Side-chain swaps in a minibinder against Bordetella petrii CusF

The target is the probable cation efflux system protein CusF from Bordetella petrii.

Target sequence: MSQSSNSDSTAQSAEGTGAIDALDTQSGTVKLSHGPIKSLNWPAMTMSFPVAEKKLLQGLKVGDKVKFSLRNGSSSPVITKITPTQ

Starting minibinder sequence: MSEDEFATYMAESLIILNNLNRLVRENPGLSEAEVMKKYGRSLLIKSKRKVKKVESYVKKNYSKVSKEVRRTFRKMKRQFRRYFRAAGMSLDS

Co-folded model of the target and the binder:
Amino acid sequence: MSQSSNSDSTAQSAEGTGAIDALDTQSGTVKLSHGPIKSLNWPAMTMSFPVAEKKLLQGLKVGDKVKFSLRNGSSSPVITKITPTQ
Amino acid sequence: MSEDEFATYMAESLIILNNLNRLVRENPGLSEAEVMKKYGRSLLIKSKRKVKKVESYVKKNYSKVSKEVRRTFRKMKRQFRRYFRAAGMSLDS
Repeated sequence: MSQSSNSDSTAQSAEGTGAIDALDTQSGTVKLSHGPIKSLNWPAMTMSFPVAEKKLLQGLKVGDKVKFSLRNGSSSPVITKITPTQ
Repeated sequence: MSEDEFATYMAESLIILNNLNRLVRENPGLSEAEVMKKYGRSLLIKSKRKVKKVESYVKKNYSKVSKEVRRTFRKMKRQFRRYFRAAGMSLDS
């Protein structure tokens, strides 16, 4: 049952790309200038996201181009993965 | 309200709308009105203030907000208005 271990049965997930405009590792937030996220019907925007764990921000810096995953419950998006793209 | 706060309210509103769309999709044997009355009311209540704040910002900052953001907002508002009606509720009251 290898596929069932990755289930987020109560939340939407989505993937996007963007550039880091600001980091707050103390609060666990990242401000991204991201492209459109078609699965969520989001236009290209610059906004801040909380991260699920502060350690996700380790090694990142302002200006990094990243790909990221979001999860949301009823209304609040949270970054669950964020990695540099090279 | 700041540009960052606007973006947050916009994103949160779109997430709620996606969740409402999912409720309809997951209940194909119920009408849209039945789904909204049974399952959608709490999400609609949660959305109301956020959608109104987004609308106020877009109206005040019309030329500064991108065409893509304006178009997305119009679609979102139209869909929320439809779901509020289906639930027997009003977006404006």

All structures and effects described here are computed predictions, and no binding has been measured.

1. The candidate V69S ranks higher than the starting design. Binder Val69, in helix 3, packs against target Pro43, whereas the smaller, polar serine only grazes Pro43 and Ala44. Elsewhere, binder Lys46 gains a hydrogen bond to target Ser75. The binder may settle more easily with less bulk beside this target loop, although the contacts do not establish the cause. V69S is kept, and this candidate becomes the reference, the best design so far, on which further swaps are made.

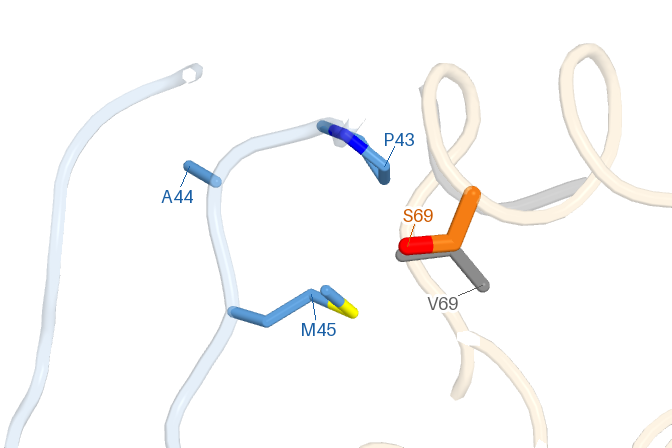
V69S is shown beside target Pro43, Ala44 and Met45, with the old side chain in gray, the new one in orange and target residues in blue. Dashes in these pictures mark polar contacts in a single prediction; some don't hold up in repeat predictions, and the text doesn't count them.

2. With E12Q, predicted binding is essentially unchanged. Binder Glu12, in helix 1, rests against target Ser75. Glutamine has a similar shape without the negative charge and makes only glancing contact there, while binder Met10 gains packing on target Met45. The charge appears to matter little on its own, and the reference is retained.

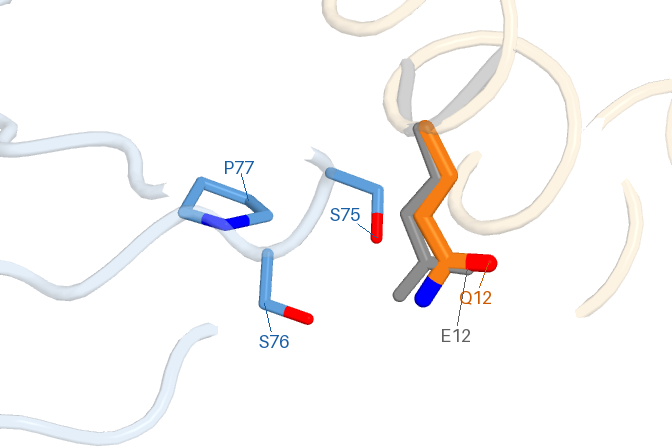
E12Q is shown with target Ser75, Ser76 and Pro77.

3. The pair P28G+R49K is predicted to be neutral. Binder position 28 lies in a loop and position 49 in helix 2, and neither holds a steady contact with the target before or after. Glycine frees the backbone and lysine preserves a positive charge, but neither swap is kept.

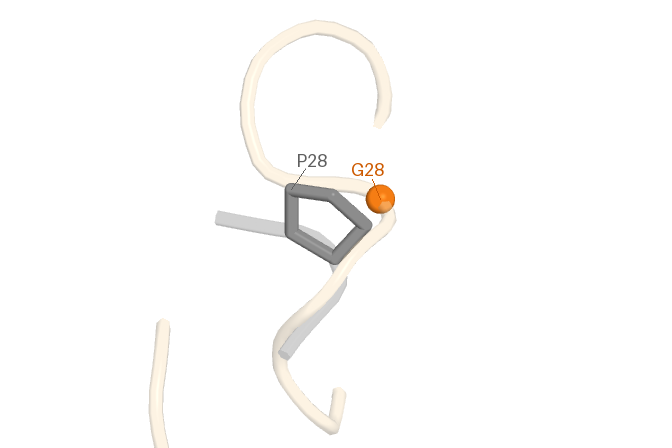
P28G is shown, with no target residue near enough to draw.

4. D4S is expected to reduce affinity sharply. Binder Asp4, near the start of helix 1, packs against target Met47 and hydrogen bonds to both the backbone and the side chain of Ser48, in a target strand. With serine, the binder can no longer be placed on the target with confidence. A short, neutral hydroxyl probably cannot reproduce the reach and bonding geometry of the carboxylate. Asp4 stays.

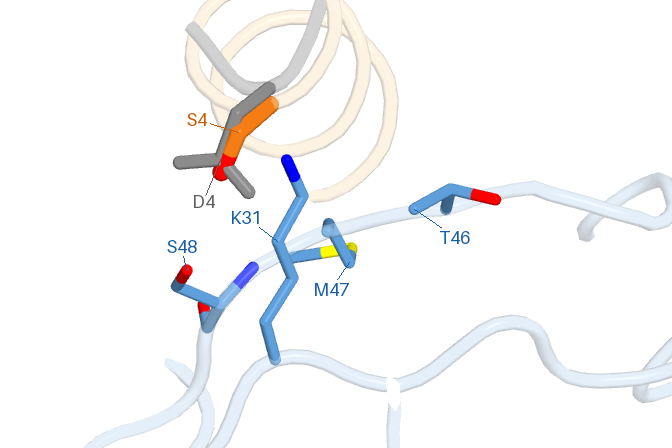
D4S, overlaid on the earlier design's pose, is shown with target Lys31, Thr46, Met47 and Ser48.

5. The candidate T8Q+S13A ranks about level with the reference. Both swaps are in helix 1. Binder Gln8, like the threonine it replaces, only brushes target Met47 and Ser48, and position 13 makes no lasting target contact as serine or alanine. Binder Glu68 gains a hydrogen bond to the backbone of target Ala44, but this brings no clear advantage, and the candidate is set aside.

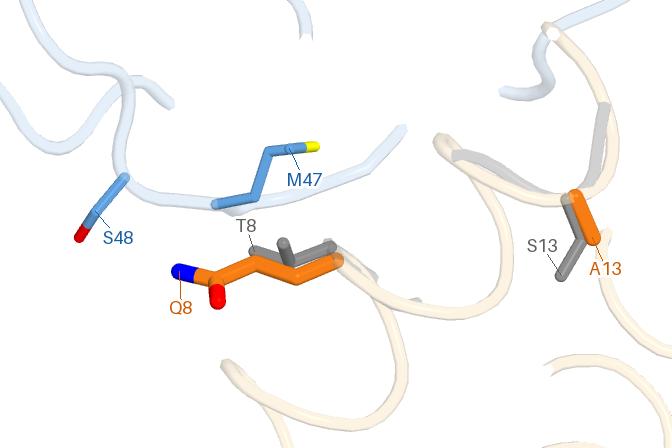
T8Q and S13A are shown with target Met47 and Ser48.

6. A7M is far inferior by the score. The methyl group of binder Ala7, in helix 1, sits against target Met45 and Met47, and the methionine candidate has no reliable bound arrangement. Although methionine matches these neighbors in hydrophobicity, it is probably too long for a place where the helix lies close to the target strand. The reference keeps alanine.

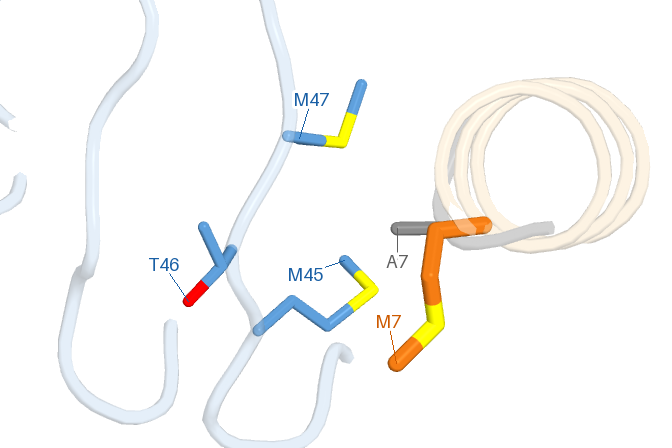
A7M is shown with target Met45, Thr46 and Met47.

7. The combination A7S+L14F is predicted to be strongly deleterious. In the reference, binder Ala7 meets target Met45 and Met47, and binder Leu14, two turns along helix 1, packs against target Trp42. After the swaps, the binder's position becomes uncertain. Serine may bring a hydroxyl into nonpolar surroundings, or the rigid phenylalanine ring may crowd the tryptophan. Either or both could be responsible, and both are discarded.

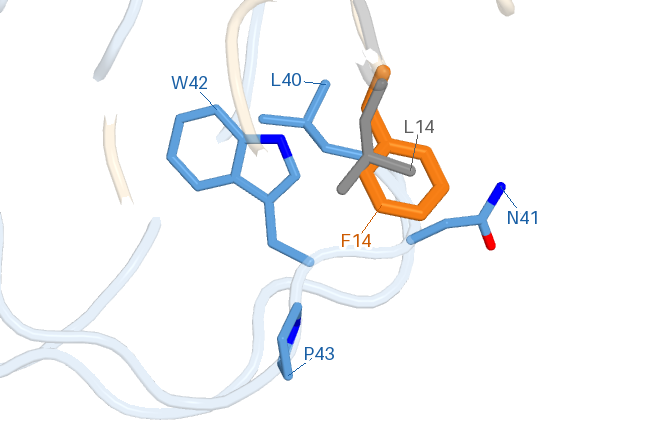
L14F, overlaid on the earlier design's pose, is shown with target Leu40, Asn41, Trp42 and Pro43.

8. E26A leaves predicted binding about the same. Binder position 26, late in helix 1, has no steady target contact with either side chain. Nearby, binder Arg22 gains packing on target Thr10 and a hydrogen bond to its backbone, while binder Asn19 loses its hydrogen bond to target Gln12. These changes may offset each other, and the reference stands.

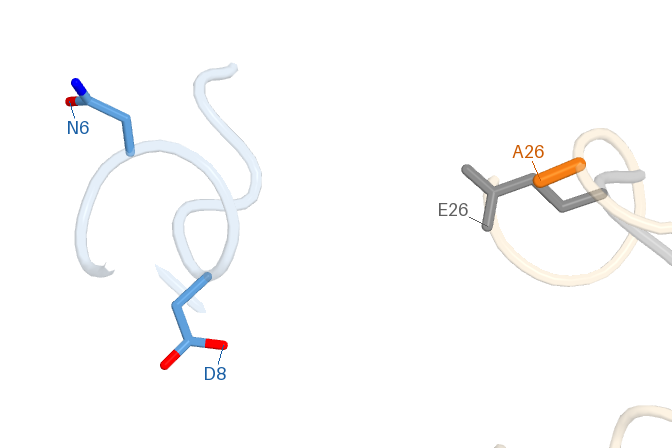
E26A is shown with target Asn6 and Asp8.

9. The swap I16V is predicted to be neutral. Binder Ile16, in helix 1, packs against target Ser75, but valine, one carbon smaller, no longer holds that contact. The hydrogen bond from binder Lys46 to target Ser75 also disappears. Neither interaction seems essential, so that bond is a doubtful explanation for the benefit of V69S. Isoleucine is retained.

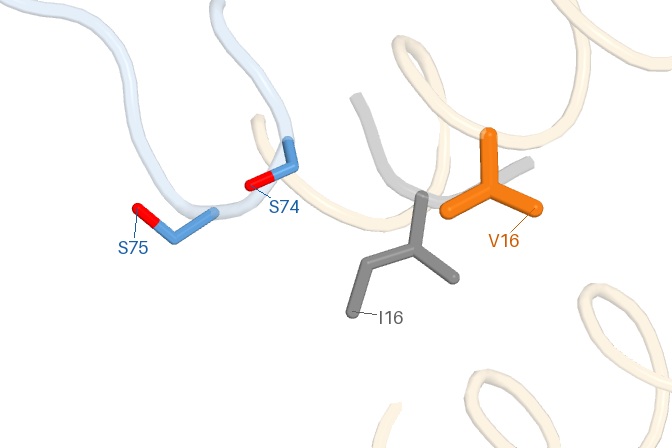
I16V is shown with target Ser74 and Ser75.

10. The candidate D4Q+E68G ranks far lower than the reference. It replaces binder Asp4, which packs on target Met47 and hydrogen bonds to Ser48, and binder Glu68 in helix 3, which packs on target Pro43. No dependable complex is predicted. Glutamine is longer than aspartate and uncharged, while glycine removes a side chain and tends to destabilize helices. The result with D4S makes position 4 a likely contributor, but the two effects cannot be separated. Neither swap is adopted.

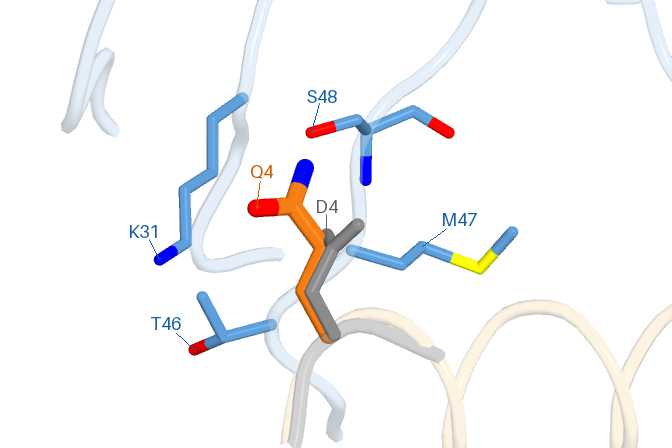
D4Q, overlaid on the earlier design's pose, is shown with target Lys31, Thr46, Met47 and Ser48.

11. With D4L, predicted binding is greatly reduced. Leucine branches much as aspartate does and could in principle pack against target Met47, but its side chain cannot hydrogen bond to target Ser48. The model again finds no convincing placement for the binder. Taken with the serine and glutamine candidates, this suggests that position 4 needs the particular length and polar chemistry of aspartate, which is kept.

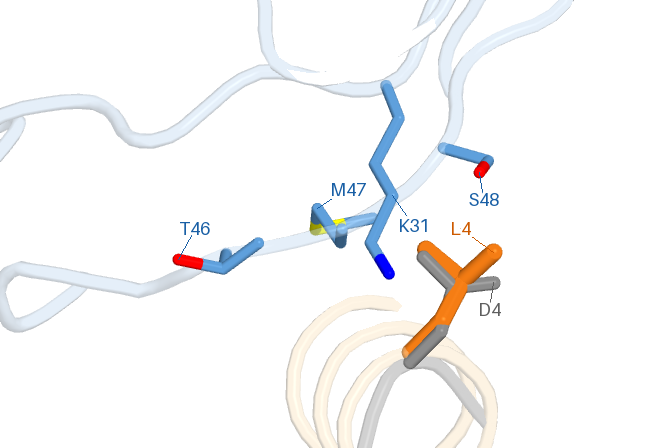
D4L, overlaid on the earlier design's pose, is shown with target Lys31, Thr46, Met47 and Ser48.

12. The pair T8Q+E12Q is superior by the score. Where binder Thr8 only skims target Met47 and Ser48, the longer Gln8 now hydrogen bonds to the Ser48 backbone. One turn away, binder Gln12 touches target Ser75 more lightly than glutamate does. Binder Met10 gains packing on target Met45, and binder Glu68 gains a hydrogen bond to the backbone of target Ala44, but each of these also appears in a neutral candidate. The Gln8 bond is new and plausibly helps secure helix 1 to the strand. Since E12Q alone and T8Q with S13A are neutral, the benefit seems to depend on the combination. Both swaps join V69S in the new reference.

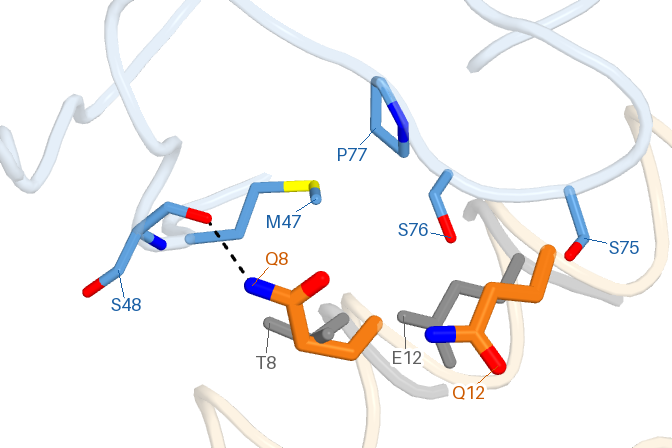
T8Q and E12Q are shown with target Met47, Ser48, Ser75, Ser76 and Pro77.

13. K75Q is expected to have little effect on affinity. The swap removes a positive charge from helix 3 while leaving a long polar side chain. Neither binder Lys75 nor Gln75 engages the target steadily, which fits the outcome, and the reference is unchanged.

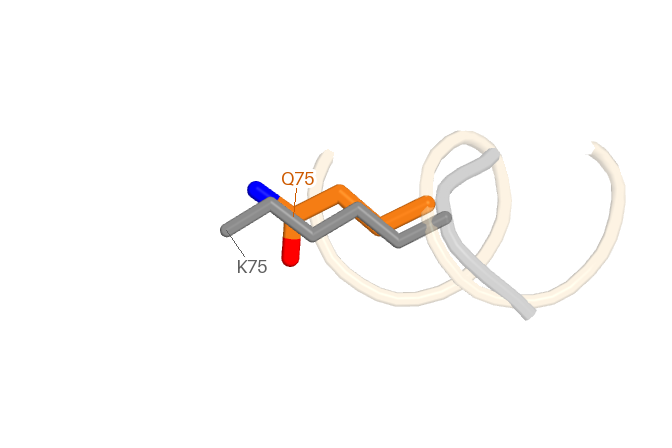
K75Q is shown, with no target residue within drawing range.

14. The candidate Y62P ranks roughly equal to the reference. Proline removes an aromatic ring and restricts the backbone, but binder position 62 lies in a loop and forms no persistent target contact in either form. The loop appears to accommodate the swap, which is not carried forward.

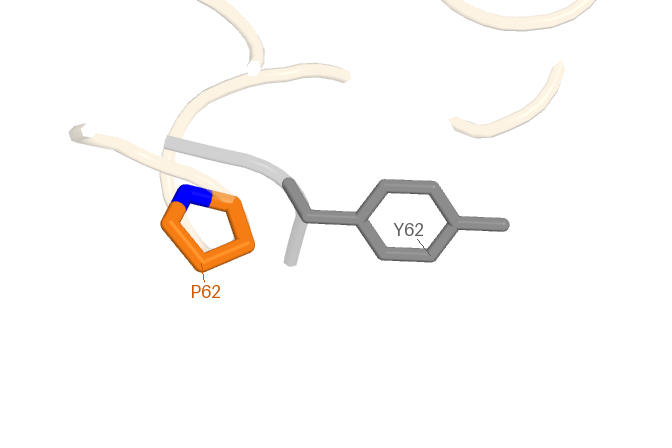
Y62P is shown, with no target residue close enough to include.

15. Predicted binding is largely unchanged by I45L. This swap in binder helix 2 preserves size and hydrophobicity and only moves the branch point of the side chain. Neither residue has a stable contact with the target, and Ile45 stays.

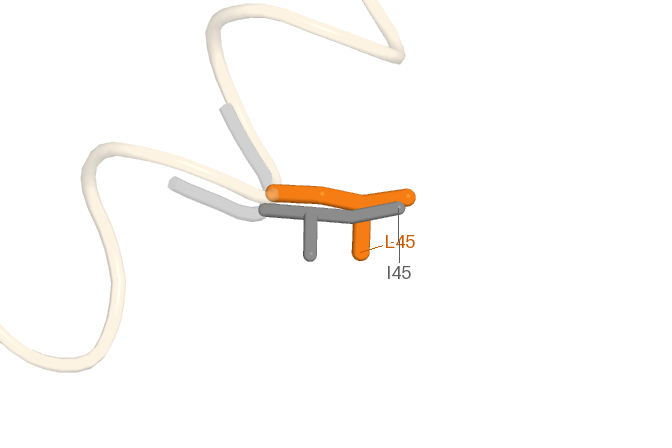
I45L is shown, with no target residue near enough to appear.

16. The combination A7G+S66L is predicted to be deleterious. Without the methyl of binder Ala7, packing on target Met45 and Met47 gives way to faint contact with Met45, Thr46 and Met47. In a binder loop, Ser66 has no steady target contact, whereas the larger Leu66 just reaches target Ala44. Binder Glu3, Asp4 and Ser69 gain packing on target Thr46, Ser48 and Pro43, respectively, but binder Glu68 loses its hydrogen bond to the Ala44 backbone. This candidate alone cannot show which swap is costly, and neither is kept.

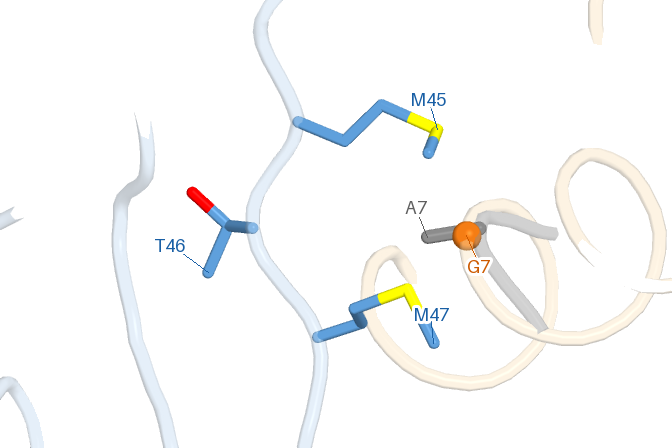
A7G is shown with target Met45, Thr46 and Met47.

17. A7G+K38E is about even with the reference by the score. Binder Gly7 again only grazes target Met45, Thr46 and Met47, and binder Glu3 and Asp4 again pick up packing on target Thr46 and Ser48, perhaps compensating for the missing methyl. The charge reversal at position 38, in helix 2, involves no steady target contact before or after. Glycine therefore seems tolerable at position 7, which points to S66L as the likelier liability in the preceding candidate, although it is not tested alone. The reference is retained.

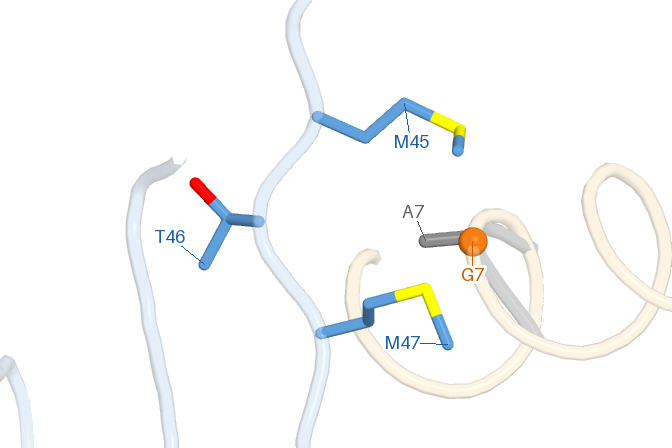
A7G is shown against target Met45, Thr46 and Met47.

The best design overall is candidate 12, which carries T8Q+E12Q+V69S. It ranks far higher than the starting design, and its interface is predicted with confidence.

Final minibinder sequence: MSEDEFAQYMAQSLIILNNLNRLVRENPGLSEAEVMKKYGRSLLIKSKRKVKKVESYVKKNYSKVSKESRRTFRKMKRQFRRYFRAAGMSLDS

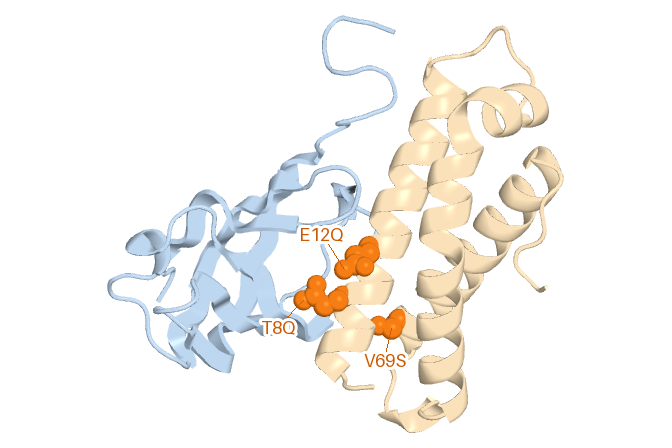
The final complex is shown with the target in pale blue, the binder in pale orange and the side chains that differ from the start as orange spheres.

The predictions favor a binder that lays helix 1 across target Trp42, Met45 and Met47, with polar side chains on either side of this hydrophobic patch. At one end, binder Asp4 hydrogen bonds to target Ser48, and Gln8 adds a bond to that residue's backbone when accompanied by binder Gln12. In the middle, position 7 suits a very small side chain such as alanine, while nonpolar Met10, Ala11, Leu14 and Ile15 cover the patch. At the other end, binder Asn18 and Asn19 hydrogen bond to target Gln12 and to the backbones of target Leu40 and Ser74, respectively, and binder Lys46 also bonds to Ser74. Of these, positions 10, 11, 15, 18, 19 and 46 are never varied, so their preferences are inferred from contacts alone.

Along helix 3, the predictions favor Glu68 and Thr72 against target Pro43, with Glu68 also bonding to the backbone of target Ala44, and a small serine over valine at position 69. They weigh against replacing Asp4, placing a bulky residue at position 7 or combining Ser7 with Phe14, and more tentatively against leucine at position 66. Swaps at positions that stay out of contact with the target offer no predicted gain.